# Designing a minibinder against a PemK/MazF family toxin

The target is a type II toxin-antitoxin system PemK/MazF family toxin from Hyphomicrobiales.

Target sequence: MRLPENPGPGLVLCYAYLWKREFEAGLREGRKDRPAVVVLGRRDLGPTPVLYVAPVSHSPPAASHEAVEIPAIVKRHLGLDAQASFISATELNVFVWPGPDLRPIRRASATEAASVPCHWGYLPRGLFHSLKQAIEQNRQRGAAGVINR

Starting binder sequence: SSKKLKKIKSEALAFLRQNGQHQVLFDFDMEELPDEIIVEKALEEVKKISEKKYKKLLKAFEEYKAQ

The two are predicted to dock like this:
């Protein structure tokens, strides 16, 4: 699996995300690999950054402030599937890069596996800023929880 | 001296991470505060966990401010 050298805000990773509801139910591994967006990174603990990622799902939010929809044109550009997709603005996973939960974006033969990336690309700046703003608003009301991986 | 402040910050944040304060650390990271303000806030959180660690870091921070 090929890793980017400098993961940063807006990067869309393939990640074994652990939902808050799963964590509260006692699960320690995510049930499904999914797109996850790097929201923020911290580098003051050494050369390996600590990253915060927000999950992508096909489930619409219960309220509009709880997620940001990914426009179909952005999904096509990144190579994501055609189903309506939403980035949660109410929970994140935090981990030390690269960590054990990164996944290749596609299946490959044993000879090709090392060259498969773990990422689709970057969100457009406008969409990323909307996501960060939504997370900040939910954080201020105590509704942006963080789960350590 | 900027090196000294960053060392104090790094030690305080590492202590908070070591003690499972992930939500507090996320709040600091989202607010994008100046390092001196982060150290002040981090010391308040360290004090809640360990008086000994707090006094050590506070002494270092007061020495930094005195130069």
């Amino acid at each position: 699996m090929r890793l980017p050298e400098n993961p940063g805000p807006g990067l869309v990773l393939c990640y074994a995300y652990l939902w808050k509801r799963e964590f509260e139910a006692g699960l320690r591994e995510g049930r499904k690999d999914r797109p996850a967006v790097v929201v923020l990174g911290r580098r003051d603990l050494g050369p390996t950054p600590v990253l915060y990622v927000a999950p992508v799902s096909h489930s619409p939010p219960a309220a509009s402030h709880e997620a940001v929809e990914i426009p179909a044109i952005v999904k096509r550009h990144l190579g994501l599937d055609a189903q309506a997709s939403f980035i949660s603005a109410t929970e994140l996973n935090v981990f030390v890069w690269p960590g054990p939960d990164l996944r290749p974006i596609r299946r490959a033969s044993a000879t090709e596996a090392a060259s498969v990336p773990c990422h689709w690309g970057y969100l457009p700046r406008g969409l990323f800023h909307s996501l960060k703003q939504a997370i900040e608003q939910n954080r201020q009301r105590g509704a942006a929880g963080v789960i350590n991986r | 001296s900027s090196k000294k402040l960053k060392k104090i910050k790094s030690e305080a944040l590492a202590f908070l991470r070591q003690n499972g304060q992930h939500q507090v650390l996320f709040d600091f990271d989202m607010e994008e505060l100046p390092d001196e303000i982060i150290v002040e806030k981090a010391l308040e959180e360290v004090k809640k966990i360990s008086e000994k660690k707090y006094k050590k870091l506070l002494k270092a921070f007061e020495e930094y401010k005195a130069q």

All structures here are modeled, so every effect on binding is a prediction, not a measurement.

## 1. Leu13Ile + Leu25His

In the starting binder, which serves as the baseline, Leu13 grazes target Arg42 and Asp44, and Leu25 grazes target Arg42 and Tyr52. What does Leu13Ile + Leu25His do?

The mutant is far less likely to bind, by the model, and has no reliable pose. Such light contacts do not explain the loss. The leucines may support the binder's own fold, but neither substitution is tested alone.

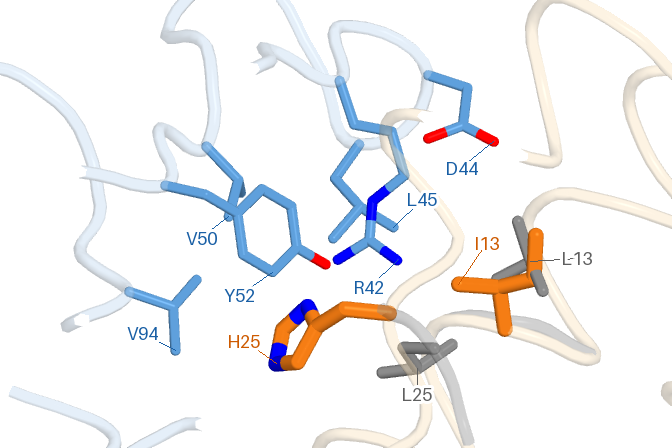
Leu13Ile + Leu25His, overlaid on the baseline pose near target Arg42, Asp44 and Tyr52, with old side chains gray, new ones orange and target residues blue. The close-ups each come from a single predicted structure, whose polar contacts are dashed; a bond that most other predictions lack is treated as absent in the text.

## 2. Met30His

Met30, in the binder's second helix, lies against target Leu40, Lys132, Glu136 and Arg139. Can histidine take its place?

The substitution is expected to reduce affinity sharply, and no dependable complex emerges. Flexible methionine probably fits along the carbon stems of those charged residues better than a rigid, polar ring does.

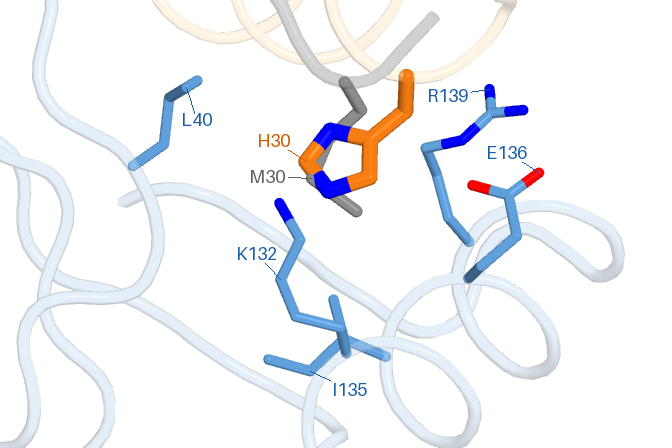
Met30His beside target Leu40, Lys132, Glu136 and Arg139.

## 3. Phe26Ser

One turn earlier, binder Phe26 nestles among target Tyr52, Leu92, Arg139 and Val146. How does Phe26Ser fare?

By the model, binding becomes far less likely, with no settled pose. Small, polar serine presumably leaves this largely hydrophobic pocket unfilled.

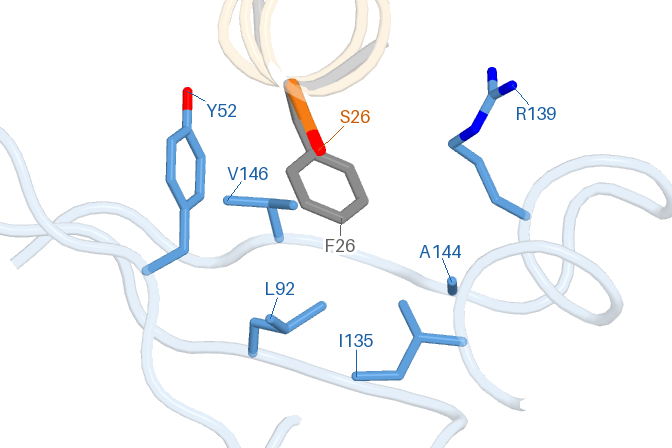
Phe26Ser, overlaid on the baseline pose among target Tyr52, Leu92, Arg139 and Val146.

## 4. Arg17Ile + Phe26Asp

Arg17, in the binder's first helix, hydrogen-bonds to target Asn148, while binder Phe26 occupies its pocket. What follows from Arg17Ile + Phe26Asp?

A large reduction in affinity is expected, and the binder cannot be placed with confidence. Burying aspartate's charge is probably costly even with target Arg139 nearby, though Arg17Ile may also contribute.

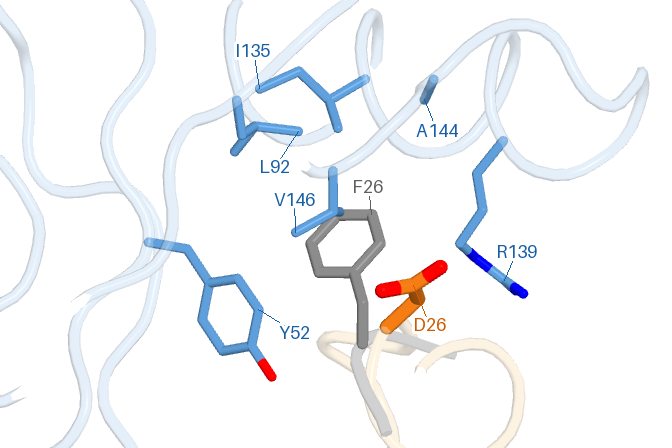
Phe26Asp, overlaid on the baseline pose near target Tyr52, Leu92 and Arg139.

## 5. Leu13Phe + Phe26Glu

Binder Leu13 brushes target Arg42 and Asp44, and the pocket around binder Phe26 includes target Arg139. Does Leu13Phe + Phe26Glu suit these surroundings?

This mutant is much less likely to bind, by the model, and its position is uncertain. Glutamate could in principle pair with the arginine, but it seems a poor substitute for a hydrophobic ring. The share due to Leu13Phe is unknown.

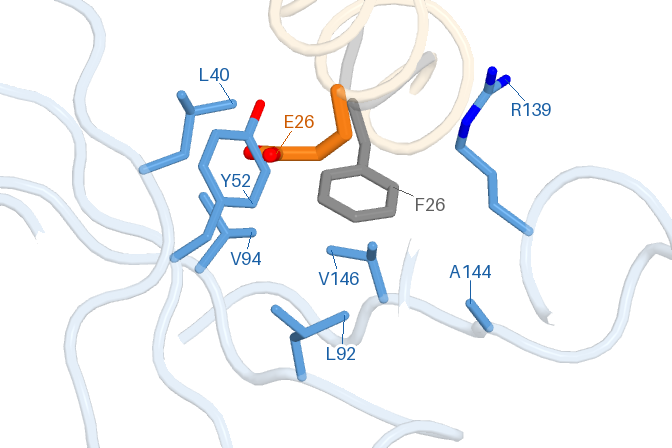
Phe26Glu, overlaid on the baseline pose near target Tyr52, Leu92 and Arg139.

## 6. Leu25Trp

Binder Leu25 makes only glancing contact with target Arg42 and Tyr52. What happens when it becomes tryptophan?

Leu25Trp is expected to reduce affinity greatly, leaving no trustworthy pose. The bulky ring may crowd the interface or the binder's own helices, though the contacts offer no firm explanation.

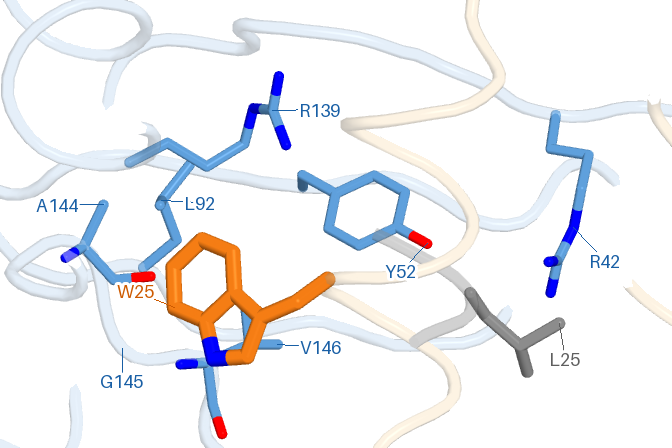
Leu25Trp, overlaid on the baseline pose near target Arg42 and Tyr52.

## 7. Phe26Leu

Phe26Leu keeps a hydrophobic side chain facing target Tyr52, Leu92, Arg139 and Val146. Is that enough?

The model makes this mutant far less likely to bind and finds no convincing complex. Hydrophobicity alone seems insufficient, and the pocket probably needs the size and flat face of phenylalanine.

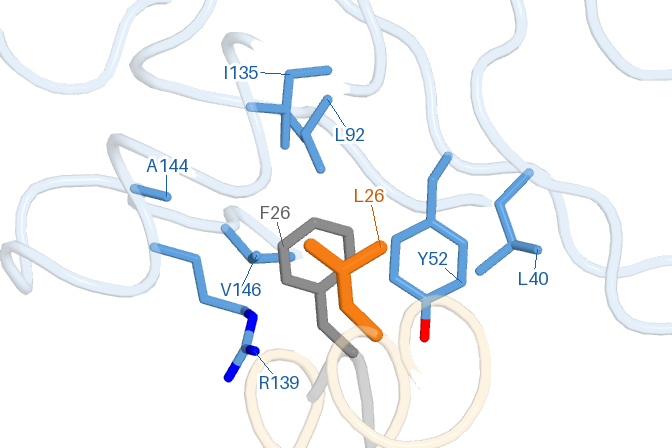
Phe26Leu among target Tyr52, Leu92, Arg139 and Val146.

## 8. Ser10Glu + Phe26Leu

Binder Ser10 hydrogen-bonds to the backbone of target Asp44, apart from the pocket holding binder Phe26. How does Ser10Glu + Phe26Leu compare with the baseline?

Affinity is expected to fall steeply, again without a reliable pose. Phe26Leu does this by itself, so Ser10Glu offers no rescue, and its own effect remains unclear.

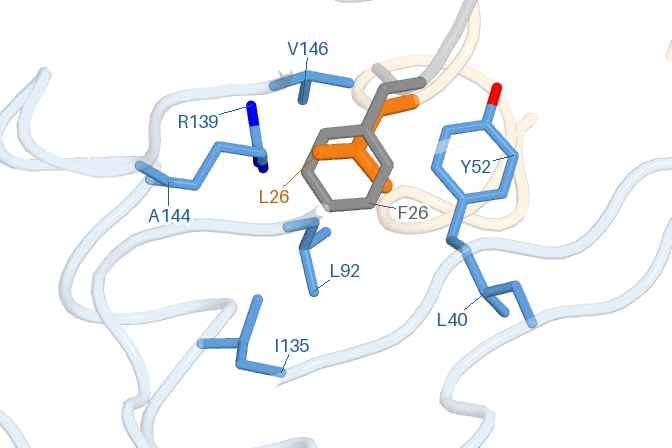
Phe26Leu, from the double mutant, near target Tyr52, Leu92 and Val146.

## 9. Arg17Trp + Glu51Pro

Binder Arg17 hydrogen-bonds to target Asn148, while Glu51, in the binder's fourth helix, has no persistent target contact. What does Arg17Trp + Glu51Pro bring?

The mutant is more likely to bind, by the model, and becomes the baseline. Trp17 covers target Leu45, Val50, Val94 and Val96, while Pro51 makes no lasting contact. The backbone of binder His22 gains a hydrogen bond to target Tyr52, and binder Gln23 settles against target Val146.

Meanwhile, binder Lys9 loses its salt bridge to target Asp44, and binder Asp29 its hydrogen bond to target Tyr52. Burying the hydrophobic patch plausibly outweighs these losses, although the two substitutions are not tested separately.

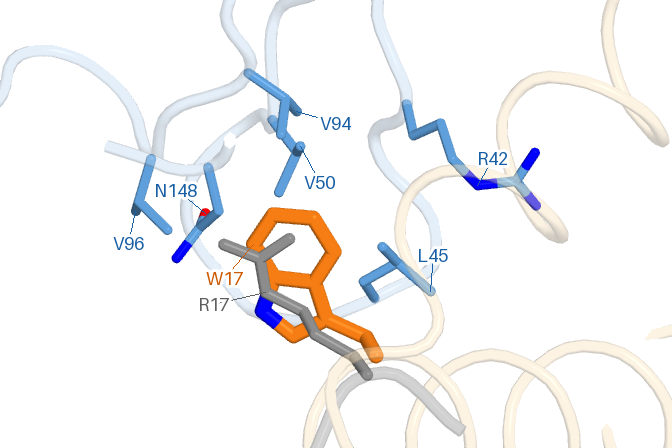
Arg17Trp with target Leu45, Val50, Val94, Val96 and Asn148.

## 10. Asp29Phe

Binder Asp29 rests against target Leu40 and Arg42, forming a salt bridge with the arginine. What comes of trading that charge for phenylalanine?

Asp29Phe is expected to enhance affinity greatly and is carried forward. The ring keeps contact with both residues and adds target Leu45 and Tyr52, while binder Ala14 now meets Leu45 too. An exposed salt bridge competes with water, so covering this nonpolar surface is probably worth more.

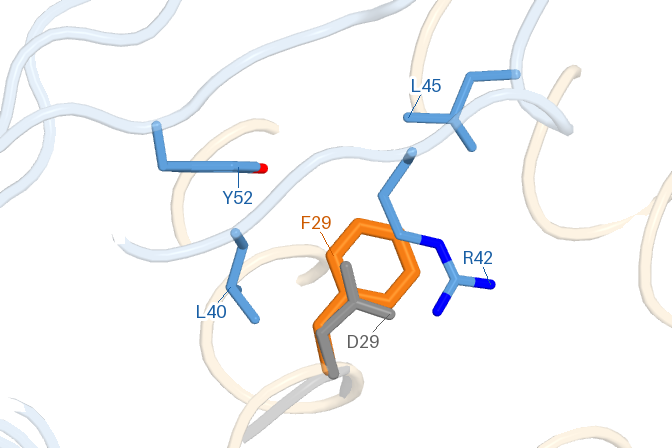
Asp29Phe with target Leu40, Arg42, Leu45 and Tyr52.

## 11. Ala14Lys + Ile38Leu

Binder Ala14 touches target Leu45, whereas Ile38, in the binder's third helix, has no regular target contact. What is the effect of Ala14Lys + Ile38Leu?

By the model, this mutant is more likely to bind, and both substitutions join the baseline. Lys14 lies along target Asp44 and Leu45, and Leu38 makes no stable contact. Lysine's long stem and positive tip may suit this greasy, acidic loop, though no salt bridge appears. Leu38 could also help through the fold.

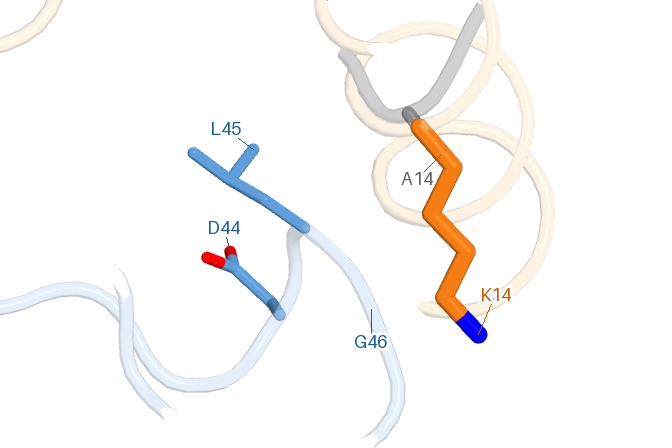
Ala14Lys beside target Asp44, Leu45 and Gly46.

## 12. Lys9His + Gln23Ile

Binder Lys9 now lacks a consistent partner. Binder Gln23 hydrogen-bonds to the backbone of target Ala144 and Val146 and lies against Gly145 and Val146. How does Lys9His + Gln23Ile fare?

The pair is expected to reduce affinity and is not kept. His9 only skims target Arg42, and Ile23 retains just the packing with target Val146. The backbone of binder Phe26 also loses a hydrogen bond to target Tyr52, and binder Asp27 its packing with target Arg139. The likeliest cause is that isoleucine cannot reproduce glutamine's hydrogen bonds, though His9 is not ruled out.

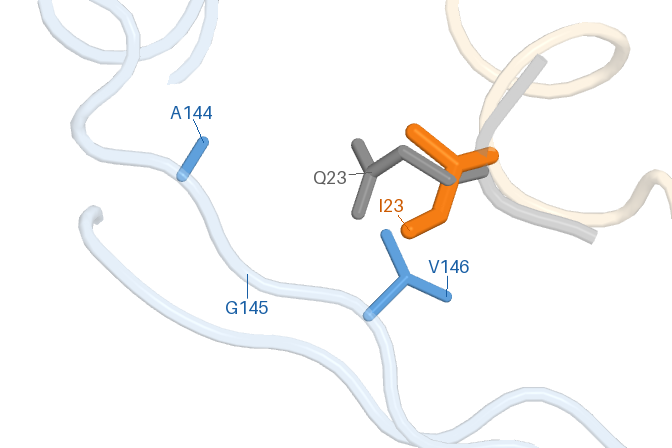
Gln23Ile beside target Ala144, Gly145 and Val146.

## 13. Asp27Glu + Phe29Met

Binder Asp27 leans on target Arg139 and forms a salt bridge with it, while binder Phe29 spans target Leu40, Arg42, Leu45 and Tyr52. What does Asp27Glu + Phe29Met do?

Binding is far less likely, by the model. Glu27 preserves the aspartate's interactions, but Met29 no longer reaches target Leu45. That points toward the missing ring, although so small a contact change does not fully explain so large a drop.

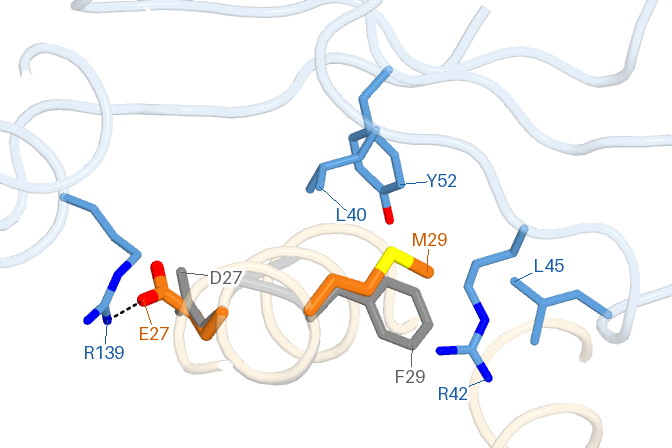
Asp27Glu + Phe29Met with target Leu40, Arg42, Leu45, Tyr52 and Arg139.

## 14. Leu13Arg + Met30Leu

Binder Leu13 sits lightly against target Arg42, Asp44 and Leu45, and binder Met30 contacts target Leu40, Lys132, Ile135, Glu136 and Arg139. Where does Leu13Arg + Met30Leu lead?

It is expected to reduce affinity substantially. Arg13 forms a salt bridge with target Asp44 but comes close to the positive charge of target Arg42. Leu30 keeps only target Glu136 and Arg139, and binder Trp17 slips off target Val96. Charge repulsion and leucine's shorter reach may both contribute.

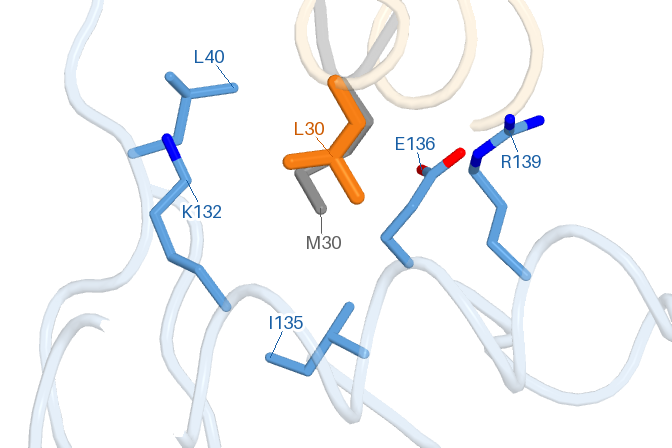
Met30Leu with target Leu40, Lys132, Ile135, Glu136 and Arg139.

## 15. Leu13Tyr + Phe29Gln

Binder Leu13 and Phe29 both border target Arg42 and Leu45, with Phe29 also covering target Leu40 and Tyr52. How does Leu13Tyr + Phe29Gln compare?

The mutant is less likely to bind, by the model, so the baseline stands. Gln29 still touches target Leu40 and Arg42 and hydrogen-bonds to the latter, but gives up Leu45 and Tyr52. Binder Tyr13 and Leu25 now press on target Leu45, and Leu25's backbone bonds to target Arg42.

Elsewhere, binder Lys14, Trp17 and Met30 lose contact with target Asp44, Val96 and Ile135, respectively. The new interactions seem to compensate only partly for the lost packing.

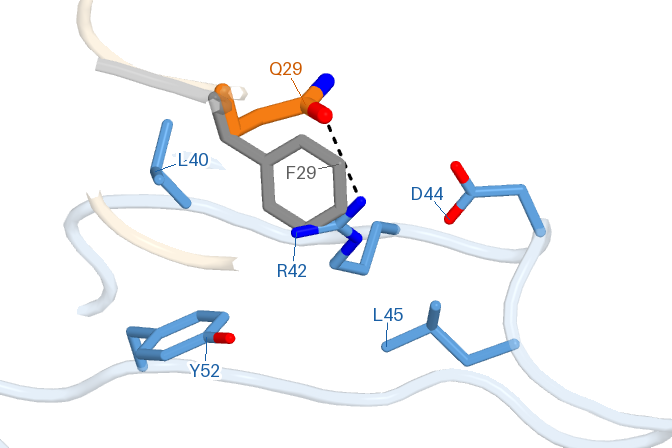
Phe29Gln with target Leu40, Arg42, Leu45 and Tyr52.

## 16. Phe29Trp

Binder Phe29 lies across target Leu40, Arg42, Leu45 and Tyr52. What would a larger aromatic do here?

Phe29Trp is expected to reduce affinity severely, and no credible pose is found. Tryptophan's double ring is probably too large for this space.

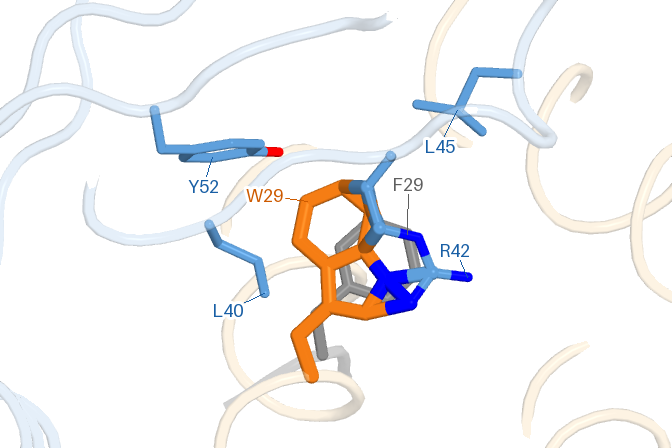
Phe29Trp near target Leu40, Arg42, Leu45 and Tyr52.

## 17. Phe26Arg

Binder Phe26 now contacts target Leu40, Tyr52, Leu92, Ile135, Arg139 and Val146, and its backbone bonds to Tyr52. Can arginine serve instead?

By the model, the mutant is far less likely to bind, with no well-defined complex. Arginine is long enough, but it would presumably bury a positive charge close to target Arg139.

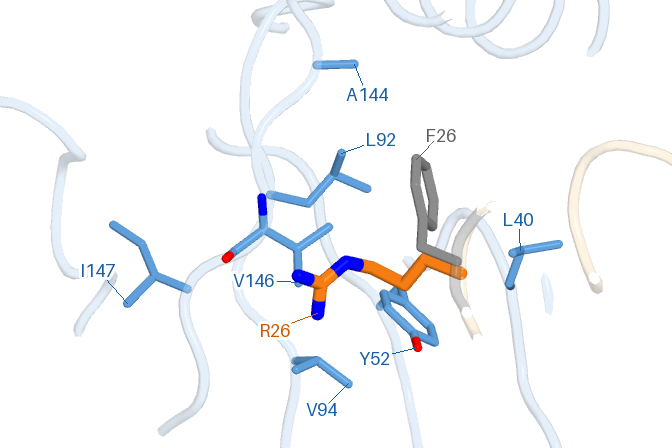
Phe26Arg, overlaid on the baseline pose near target Leu40, Tyr52, Leu92 and Val146.

## What this target wants from a binder

The best design is mutant 11, carrying Ala14Lys + Arg17Trp + Asp29Phe + Ile38Leu + Glu51Pro. By the model, it is far more likely to bind than the starting binder, and its interface is predicted with confidence.

Final binder sequence: SSKKLKKIKSEALKFLWQNGQHQVLFDFFMEELPDEILVEKALEEVKKISPKKYKKLLKAFEEYKAQ

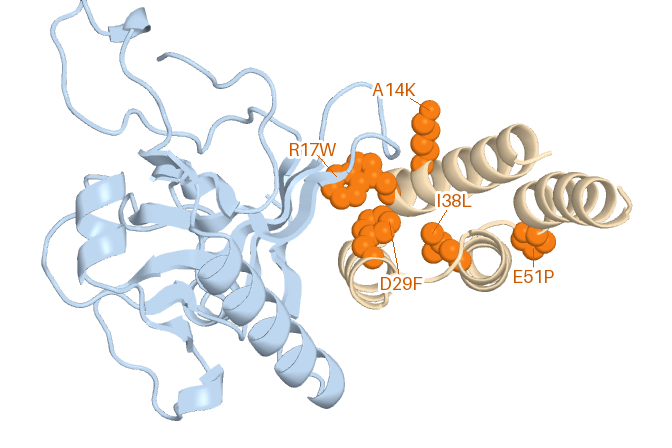
The final complex, with the target pale blue, the binder pale orange and side chains that differ from the start as orange spheres.

The predictions favor a closely fitted hydrophobic center. Binder Phe26 fills the pocket around target Tyr52, Leu92 and Val146, and no replacement tried is tolerated. Binder Phe29 covers target Leu40 and Leu45, with flexible Met30 alongside. Trp17, which arrives together with Glu51Pro, caps the patch of target Val50, Val94 and Val96.

Around this center, the favored design keeps polar partners. Binder Gln23 and the backbone of His22 make hydrogen bonds, and Lys14 lies beside target Asp44. Binder Asp27 and Glu31 pair with target Arg139, and binder Glu32 with target Lys132, although these salt bridges are never tested by removing their charge.

The predictions argue against small, aliphatic or charged side chains at binder position 26, tryptophan at 25 or 29, and histidine at 30. Every mutant that alters binder Leu13 also fares worse, though always with a second substitution present. Overall, they favor covering the target's nonpolar surface with side chains of the right size and shape, even at the cost of a salt bridge.